# Side-chain swaps in a nanobody against a putative pterin-4-alpha-carbinolamine dehydratase

The target is a putative pterin-4-alpha-carbinolamine dehydratase from Sphaerotilaceae.

Target sequence: MNLLLAQCTPQREPIPAEQLPTWLGQVPGWQPDAENKLIARAFRFENFYQTMAFVNAVAELAHAQDHHPDLMVSYGACTVSFSTHSAKGLTSNDFICAAQVSALPEAEAAQ

Starting nanobody, numbered sequentially rather than by an antibody scheme: AVQLQASGGGFVQPGGSLRLSCAASGFTFIMYSMGWFRQAPGKEREFVSYISRNGGTTYYEDSVKGRFTISRDNSKNTVYLQMNSLRAEDTATYYCAAGLWAERLRSPEGVAYWGQGTQVTVSS

This is the structural model for those sequences.
């Protein structure tokens, strides 16, 4: 609930490692990398039109939050990755955006 | 399915008031900025107002500023447009709109979801 209303703010320090399990529990389906420097989730679709509708919704969200993901897009899939470069790791911004991406109607249509 | 159901239109004399409502469903309302557009017969759909998702920023087209007030109630998933001091040129079909980025709601291209319109007619 709180992540869905939250606004990203400038962050310079990563989330302490002992807190990461709590944050990850709020974004089911998102997986950290081995070094806990990013979180990512793959979304799958029936066709490229659905894929790009999702991509465009993610783009609008990223602009509104001023926090942008890396995207890997193919015909029927998009992998979304968030990290915070200025903090050299994961911040609340990454989890705010991950939660909001998961809540998009275009994400709910994913396979 | 995303739905935006606008209501509250009607016939009113110049100088009168109306309050439009737009009930939203099928998406997480608190994530979206909301706005109103209008379209008079023979004209293009024009921006009226928007409100940010947290309600902290509002913006109005110059001809309605001071007369119209946009507001939202996140507990009811509803956006409102209070229209005071109505004029004949306010006659139009009014459409509610939703988008993730409030500043993009100044143009139709920035709208992610449109509602069905509600008619406002101002005539003596």
């Amino acid at each position: 609930m709180n992540l869905l209303l939250a606004q990203c703010t400038p962050q310079r320090e990563p989330i302490p490692a002992e807190q990461l399990p709590t944050w990850l529990g709020q974004v089911p389906g998102w997986q950290p990398d081995a070094e806990n420097k990013l979180i990512a989730r793959a979304f799958r679709f029936e066709n490229f039109y659905q894929t790009m509708a999702f991509v465009n919704a993610v783009a609008e969200l990223a602009h509104a939050q001023d926090h942008h993901p890396d995207l890997m897009v193919s015909y029927g899939a998009c992998t979304v990755s968030f990290s915070t470069h200025s903090a050299k790791g994961l911040t609340s911004n990454d989890f705010i955006c991950a939660a909001q991406v998961s809540a998009l109607p275009e994400a709910e249509a994913a396979q | 399915a995303v739905q935006l159901q606008a209501s509250g239109g009607g016939f009113v004399q110049p100088g009168g008031s109306l309050r439009l409502s737009c009930a939203a469903s099928g998406f997480t309302f608190i994530m979206y900025s909301m706005g109103w557009f209008r379209q008079a017969p023979g004209k293009e759909r024009e921006f009226v107002s928007y409100i940010s998702r947290n309600g902290g920023t509002t913006y109005y087209e110059d001809s309605v500023k001071g007369r119209f007030t946009i507001s939202r109630d996140n507990s009811k998933n509803t956006v409102y447009l209070q229209m005071n001091s109505l004029r004949a040129e306010d006659t139009a079909t009014y459409y509610c709109a939703a988008g993730l980025w409030a500043e993009r709601l100044r143009s139709p291209e920035g709208v992610a979801y449109w509602g069905q319109g509600t008619q406002v007619t101002v005539s003596s």

Nothing here is measured, as structures and outcomes alike are computed predictions.

## L100V

L100V is predicted to make the nanobody bind worse than the starting design, which serves as the first reference. In CDR3, L100 rests against target residues A57, E60, L61 and L104, a largely nonpolar patch. The valine mutant cannot be placed reliably on the target, so its contacts are unknown. Valine is shorter and branches nearer the backbone, and may not reach across the patch. Leucine stays.

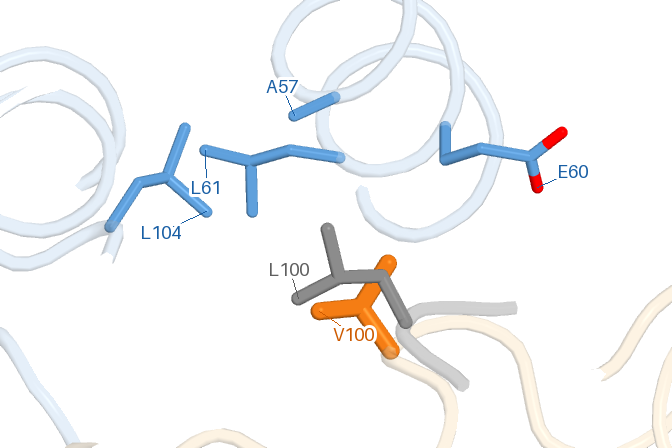
L100V beside target A57, E60, L61 and L104, with the old side chain in gray, the new one in orange and target residues in blue. In every panel, a dashed line is a polar contact in that particular model; the text goes by what most predictions agree on, which may be fewer bonds.

## R104Y

The next mutant carries R104Y, and predicted binding is greatly diminished. In the reference, this CDR3 arginine forms a salt bridge with E60 on a target helix. With tyrosine, no dependable arrangement of the complex emerges. A neutral ring cannot pair with a carboxylate as arginine does, though its different shape could also contribute. The swap is dropped.

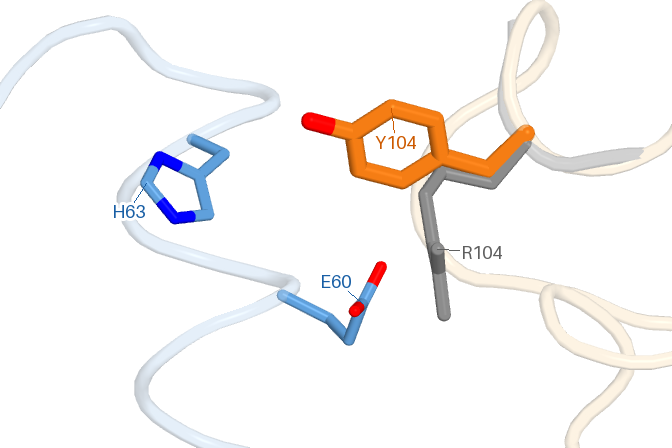
R104Y laid onto the earlier design's pose, near target E60 and H63.

## L100R

Here L100R sharply lowers modelled binding. The leucine's contacts with target A57, E60, L61 and L104 give way to an uncertain docking. Although the acidic E60 is close, a long, charged side chain probably suits the surrounding nonpolar surface poorly. The starting design remains the reference.

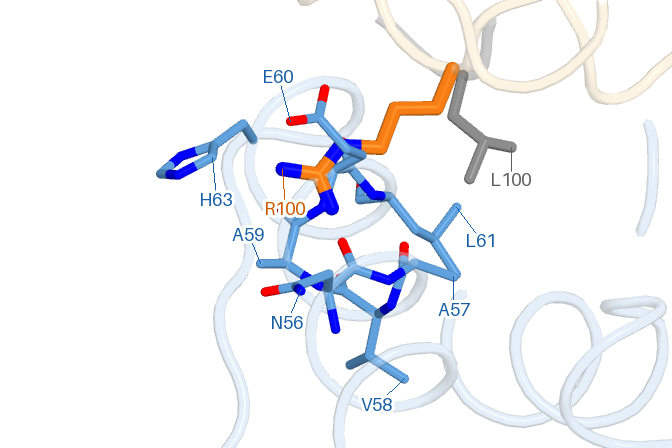
L100R superimposed on the earlier pose, with target residues including A57, E60 and L61.

## I30P

With I30P, interaction with the target is expected to be favoured. This CDR1 position lies against target L5 whether it holds isoleucine or proline, so the contacts do not explain the gain. Proline restricts the backbone, and one possibility is that it steadies the loop in a useful shape while preserving the nonpolar contact. The I30P mutant becomes the reference.

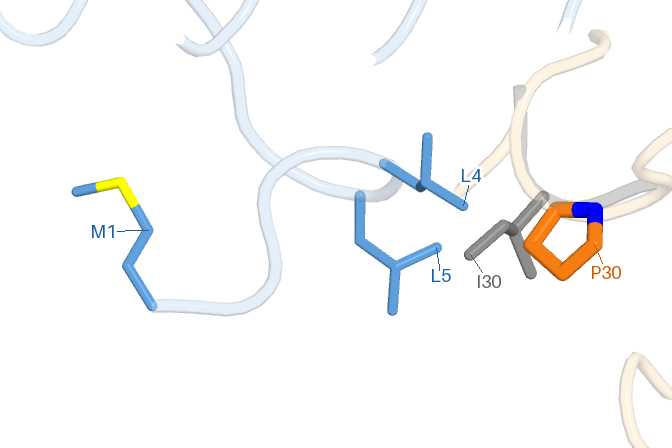
I30P alongside target M1, L4 and L5.

## L100I

L100I, compared with the new reference, is predicted to reduce affinity. The binder's leucine here meets target E60, L61 and L104, whereas isoleucine retains only L61. The two side chains are equal in size and similarly hydrophobic, which points to shape: like valine, isoleucine branches at the beta carbon and seems to cover the patch less well. Leucine is retained.

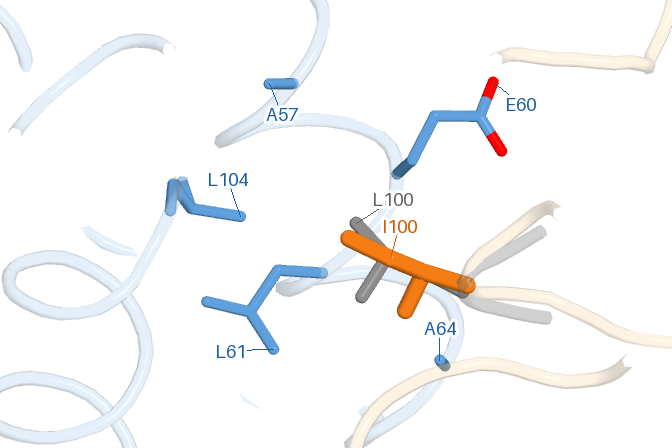
L100I among target A57, E60, L61, A64 and L104.

## Y113D

Y113D amounts to a large predicted setback. The tyrosine, at the end of CDR3, makes a hydrogen bond to target E106, while the aspartate mutant has no well-defined position on the target. Aspartate is much shorter and brings a negative charge toward a glutamate, so it plausibly trades a hydrogen bond for repulsion. The reference is unchanged.

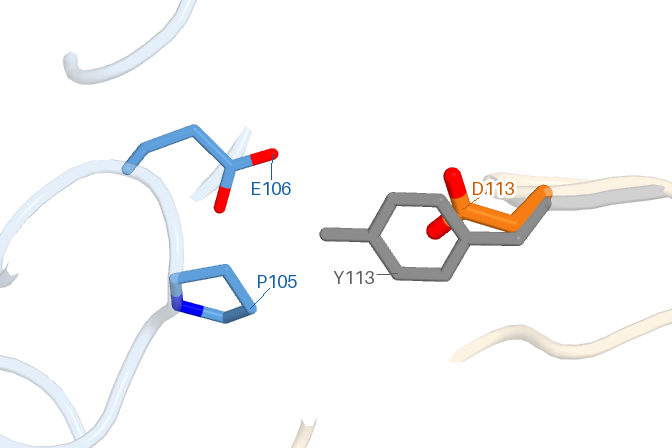
Y113D overlaid on the earlier pose, next to target P105 and E106.

## L100Y

L100Y is predicted to make the nanobody bind far worse. Tyrosine still touches target E60 and L104 but loses the leucine's contact with target L61. Its large, flat ring may be unable to settle against the helix as leucine does. Since isoleucine keeps L61 and also falls short, the fit to the whole patch appears to matter. The swap is discarded.

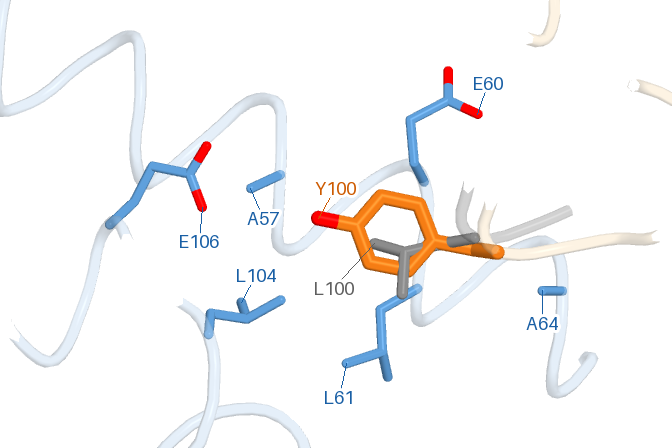
L100Y with target A57, E60, L61, A64, L104 and E106.

## W101D

When W101D is examined, computed binding is much diminished. The CDR3 tryptophan lies against target H63 and A64, and with aspartate the complex is too uncertain to assign contacts. The swap removes a broad surface and introduces a negative charge near target E60, either of which could be costly. It is not carried forward.

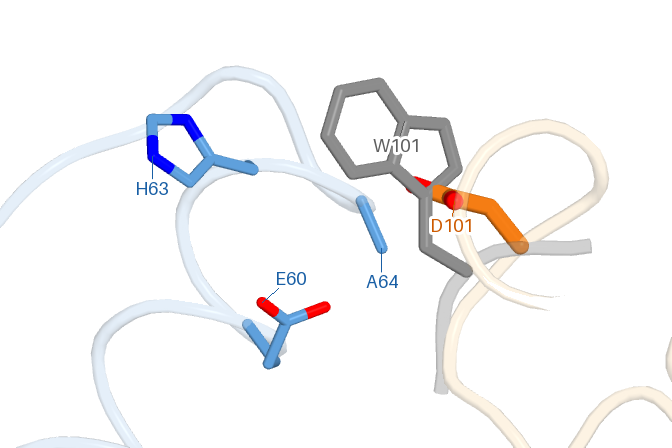
W101D placed on the earlier pose, beside target E60, H63 and A64.

## M31L

M31L lowers predicted binding steeply. In CDR1, M31 nestles against target L4, Q100 and A103, where helical segments from distant parts of the sequence come together. No trustworthy placement is found for the mutant. Leucine is also hydrophobic, so the loss suggests that this site depends on methionine's slender, flexible shape. Methionine stays.

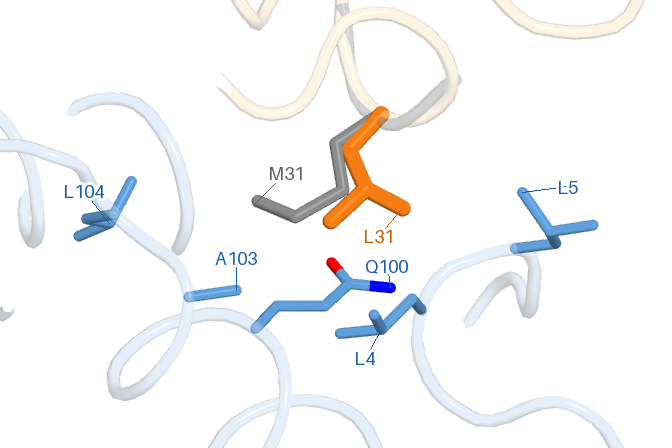
M31L laid onto the earlier pose, among target L4, L5, Q100, A103 and L104.

## Y32R

In the Y32R mutant, interaction with the target is expected to be strongly disfavoured. This CDR1 tyrosine only grazes target L104 and P105, yet its replacement leaves the docking unresolved. Such light contact does not account for so large an effect. The ring may instead support the shape of the binder's own loops. The reference keeps it.

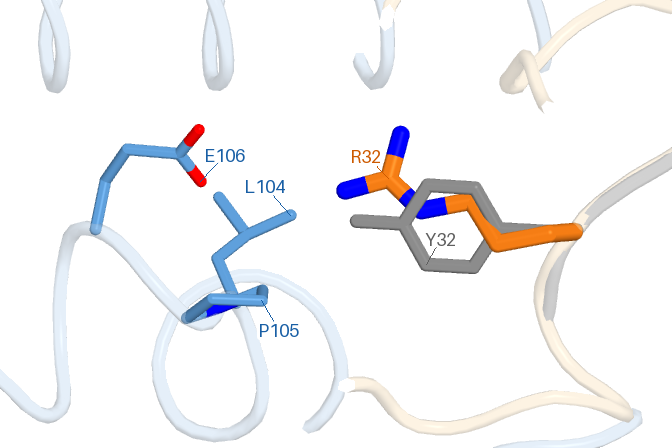
Y32R superimposed on the earlier pose, near target L104, P105 and E106.

## R104Y in the I30P background

R104Y, now compared with the reference carrying P30, is again predicted to reduce affinity greatly. The binder's arginine only brushes target E60 in this reference, but the tyrosine mutant still lacks a reliable bound position. A positive charge near E60 may help even without a steady salt bridge, or the ring may simply fit badly. Arginine is retained.

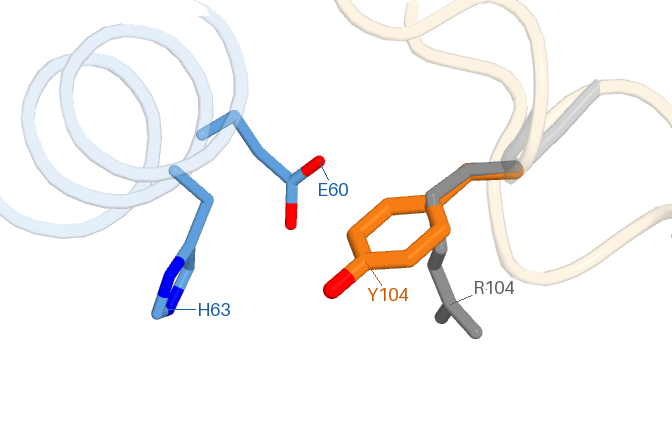
R104Y overlaid on the earlier design's pose, with target E60 and H63.

## M31F

The prediction for M31F is a severe setback. Methionine's contacts with target L4, Q100 and A103 have no clear counterpart, because the mutant does not dock convincingly. Phenylalanine offers more hydrophobic surface, but a rigid ring probably cannot follow the path of a flexible chain between these residues. The swap is set aside.

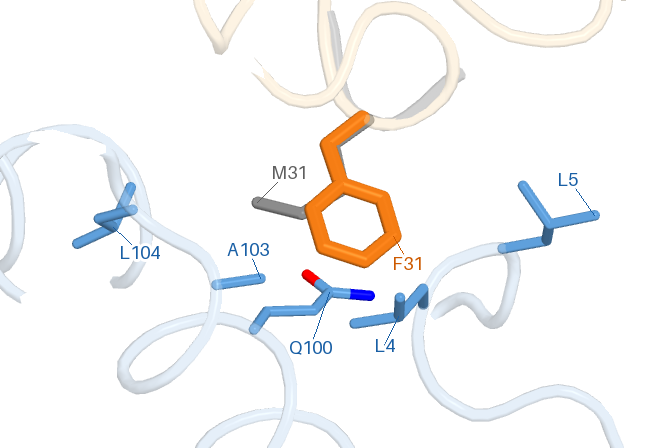
M31F placed on the earlier pose, with target L4, L5, Q100, A103 and L104.

## W101R

W101R is predicted to make the nanobody bind far better. Arginine keeps the tryptophan's contacts with target H63 and A64, and it also lies along target E60 and forms a salt bridge with it. Its hydrocarbon stem seems to stand in for the ring while its charged tip engages the glutamate. This reading also fits the poor result with aspartate, which has the opposite charge. The reference is now I30P/W101R.

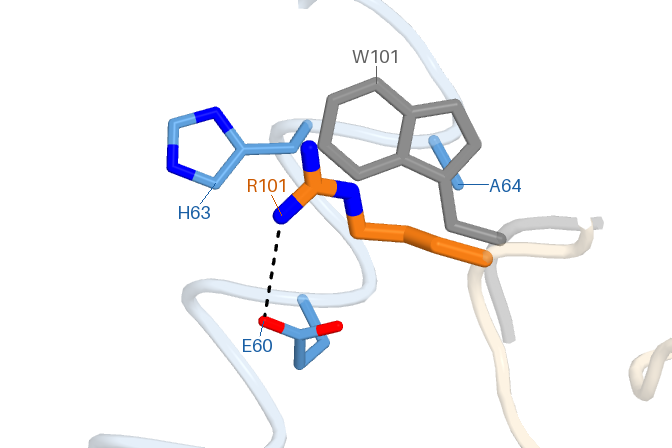
W101R beside target E60, H63 and A64.

## Y32I

Y32I is examined next, and it heavily diminishes modelled binding. The binder's tyrosine again makes only glancing contact with target L104 and P105, and the mutant's placement is doubtful. A nonpolar replacement thus fares badly, as the charged one does, suggesting that hydrophobicity alone cannot replace the aromatic side chain. The reference stands.

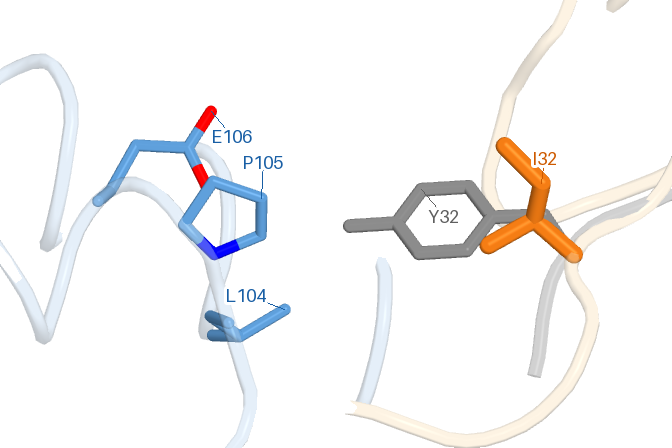
Y32I laid onto the earlier pose, next to target L104, P105 and E106.

## M31I

Here M31I greatly lowers predicted binding. Isoleucine touches the same target residues as methionine, namely L4, Q100 and A103, but the interface changes elsewhere. Binder T28 gains contact with target A103, while binder V2 parts from target P105 and binder L100 from target L61. The branched side chain may be accommodated only by shifting the nanobody, at the expense of other contacts. Methionine is kept.

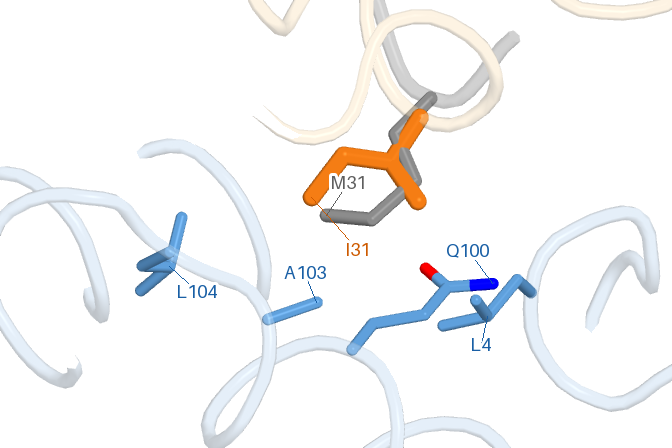
M31I among target L4, Q100, A103 and L104.

## R53N

With R53N, interaction with the target is expected to be essentially unaffected. In CDR2, R53 donates a hydrogen bond to the backbone of target A6, whereas asparagine makes no persistent contact. That bond apparently contributes little, perhaps because water can satisfy the target loop about as well. With no clear gain, the reference retains arginine.

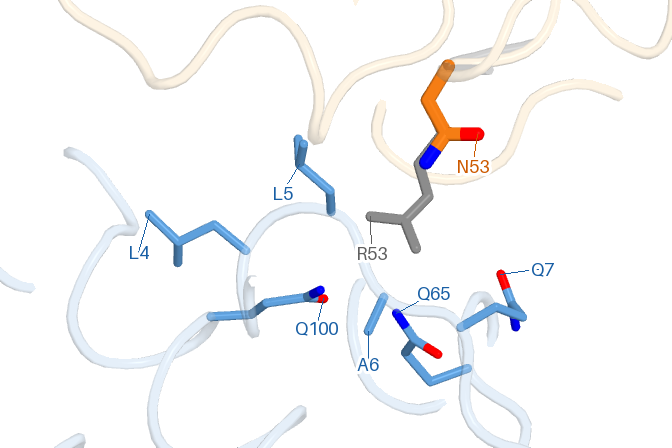
R53N near target L4, L5, A6, Q7, Q65 and Q100.

## Y32L

Relative to the reference, Y32L is predicted to reduce affinity sharply. The tyrosine's faint contacts with target L104 and P105 once more give way to an ill-defined complex. Leucine branches further from the backbone than isoleucine, so beta branching is unlikely to explain the losses here. All three replacements lack the phenolic ring, whose role the contacts leave unexplained. Tyrosine stays.

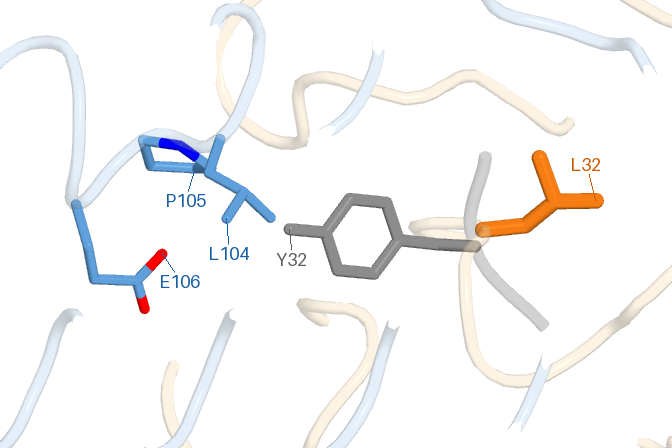
Y32L alongside target L104, P105 and E106.

## R101L

R101L is computed to be a major setback. Leucine preserves contact with target H63 and A64 but loses both the packing and the salt bridge with target E60. Binder R104 comes to rest against E60, evidently without making up the difference. Tryptophan, leucine and arginine all reach H63 and A64, which supports the inference that arginine's advantage comes from E60. R101 remains in the reference.

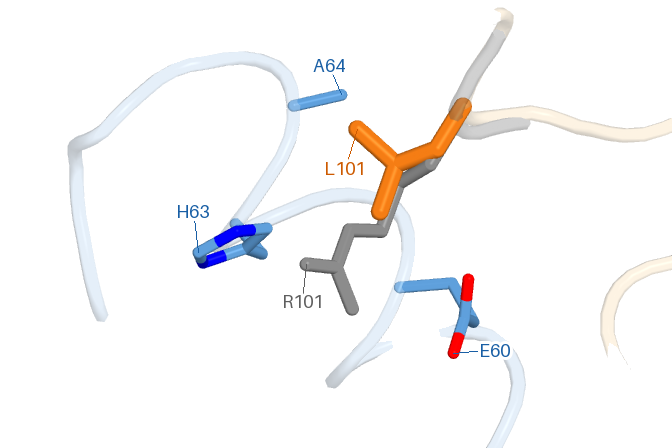
R101L with target E60, H63 and A64.

## M31V

M31V is predicted to make the nanobody bind far worse. Where methionine spans target L4, Q100 and A103, the valine mutant yields no credible bound arrangement. Valine is short as well as branched, and probably lacks both the reach and the flexibility that this site favours. The swap is not adopted.

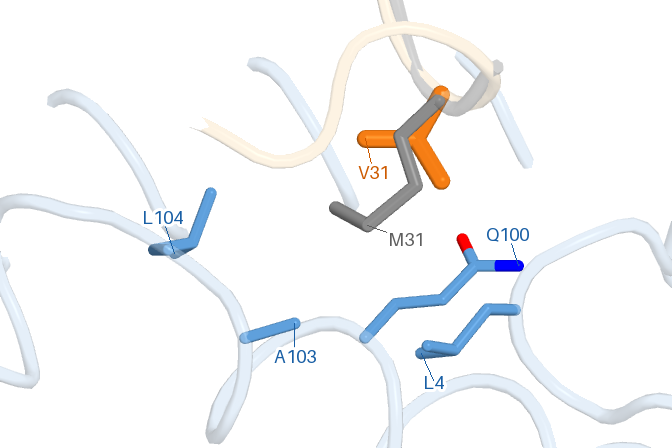
M31V superimposed on the earlier pose, among target L4, Q100, A103 and L104.

## I30P/W101R and what the target favours

The best design overall is I30P/W101R. It is predicted to bind far better than the starting nanobody, although confidence in its modelled interface is only moderate.

Final sequence: AVQLQASGGGFVQPGGSLRLSCAASGFTFPMYSMGWFRQAPGKEREFVSYISRNGGTTYYEDSVKGRFTISRDNSKNTVYLQMNSLRAEDTATYYCAAGLRAERLRSPEGVAYWGQGTQVTVSS

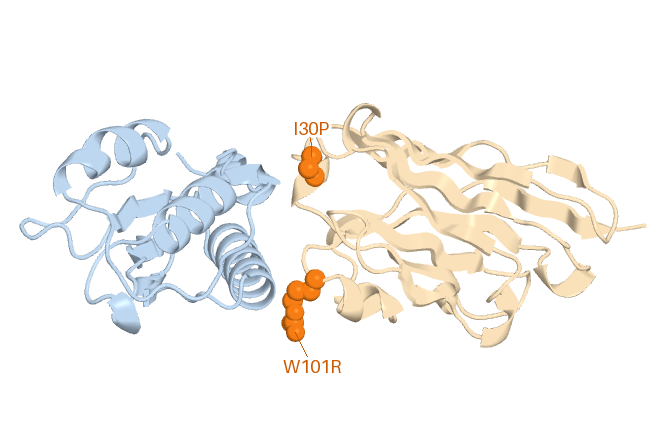
The whole final complex, with the target in pale blue, the binder in pale orange and the side chains changed by I30P/W101R as orange spheres.

The predictions favour a CDR3 that presents positive charge to target E60. In the final design, binder R101 and R104 both form salt bridges with it, and R101 also covers target H63 and A64. Beside them, binder position 100 is best served by leucine, which lies against target E60 and L61. Binder Y113 rests on target P105 and supplies a hydrogen bond to target E106.

In CDR1, the predictions favour proline at 30 against target L5, and flexible, unbranched methionine at 31 against target L4, Q100 and A103. They also favour tyrosine at 32, despite its slight contact with the target. Position 53 in CDR2 looks more forgiving, since asparagine serves about as well as arginine.

The binder swaps to avoid, on these predictions, are aspartate at 101 or 113, leucine at 101, tyrosine at 104, and removal of the ring at 32. Seemingly conservative swaps deserve equal caution at 31 and 100, where every hydrophobic alternative tried lowers predicted binding and the target appears to select for side-chain shape.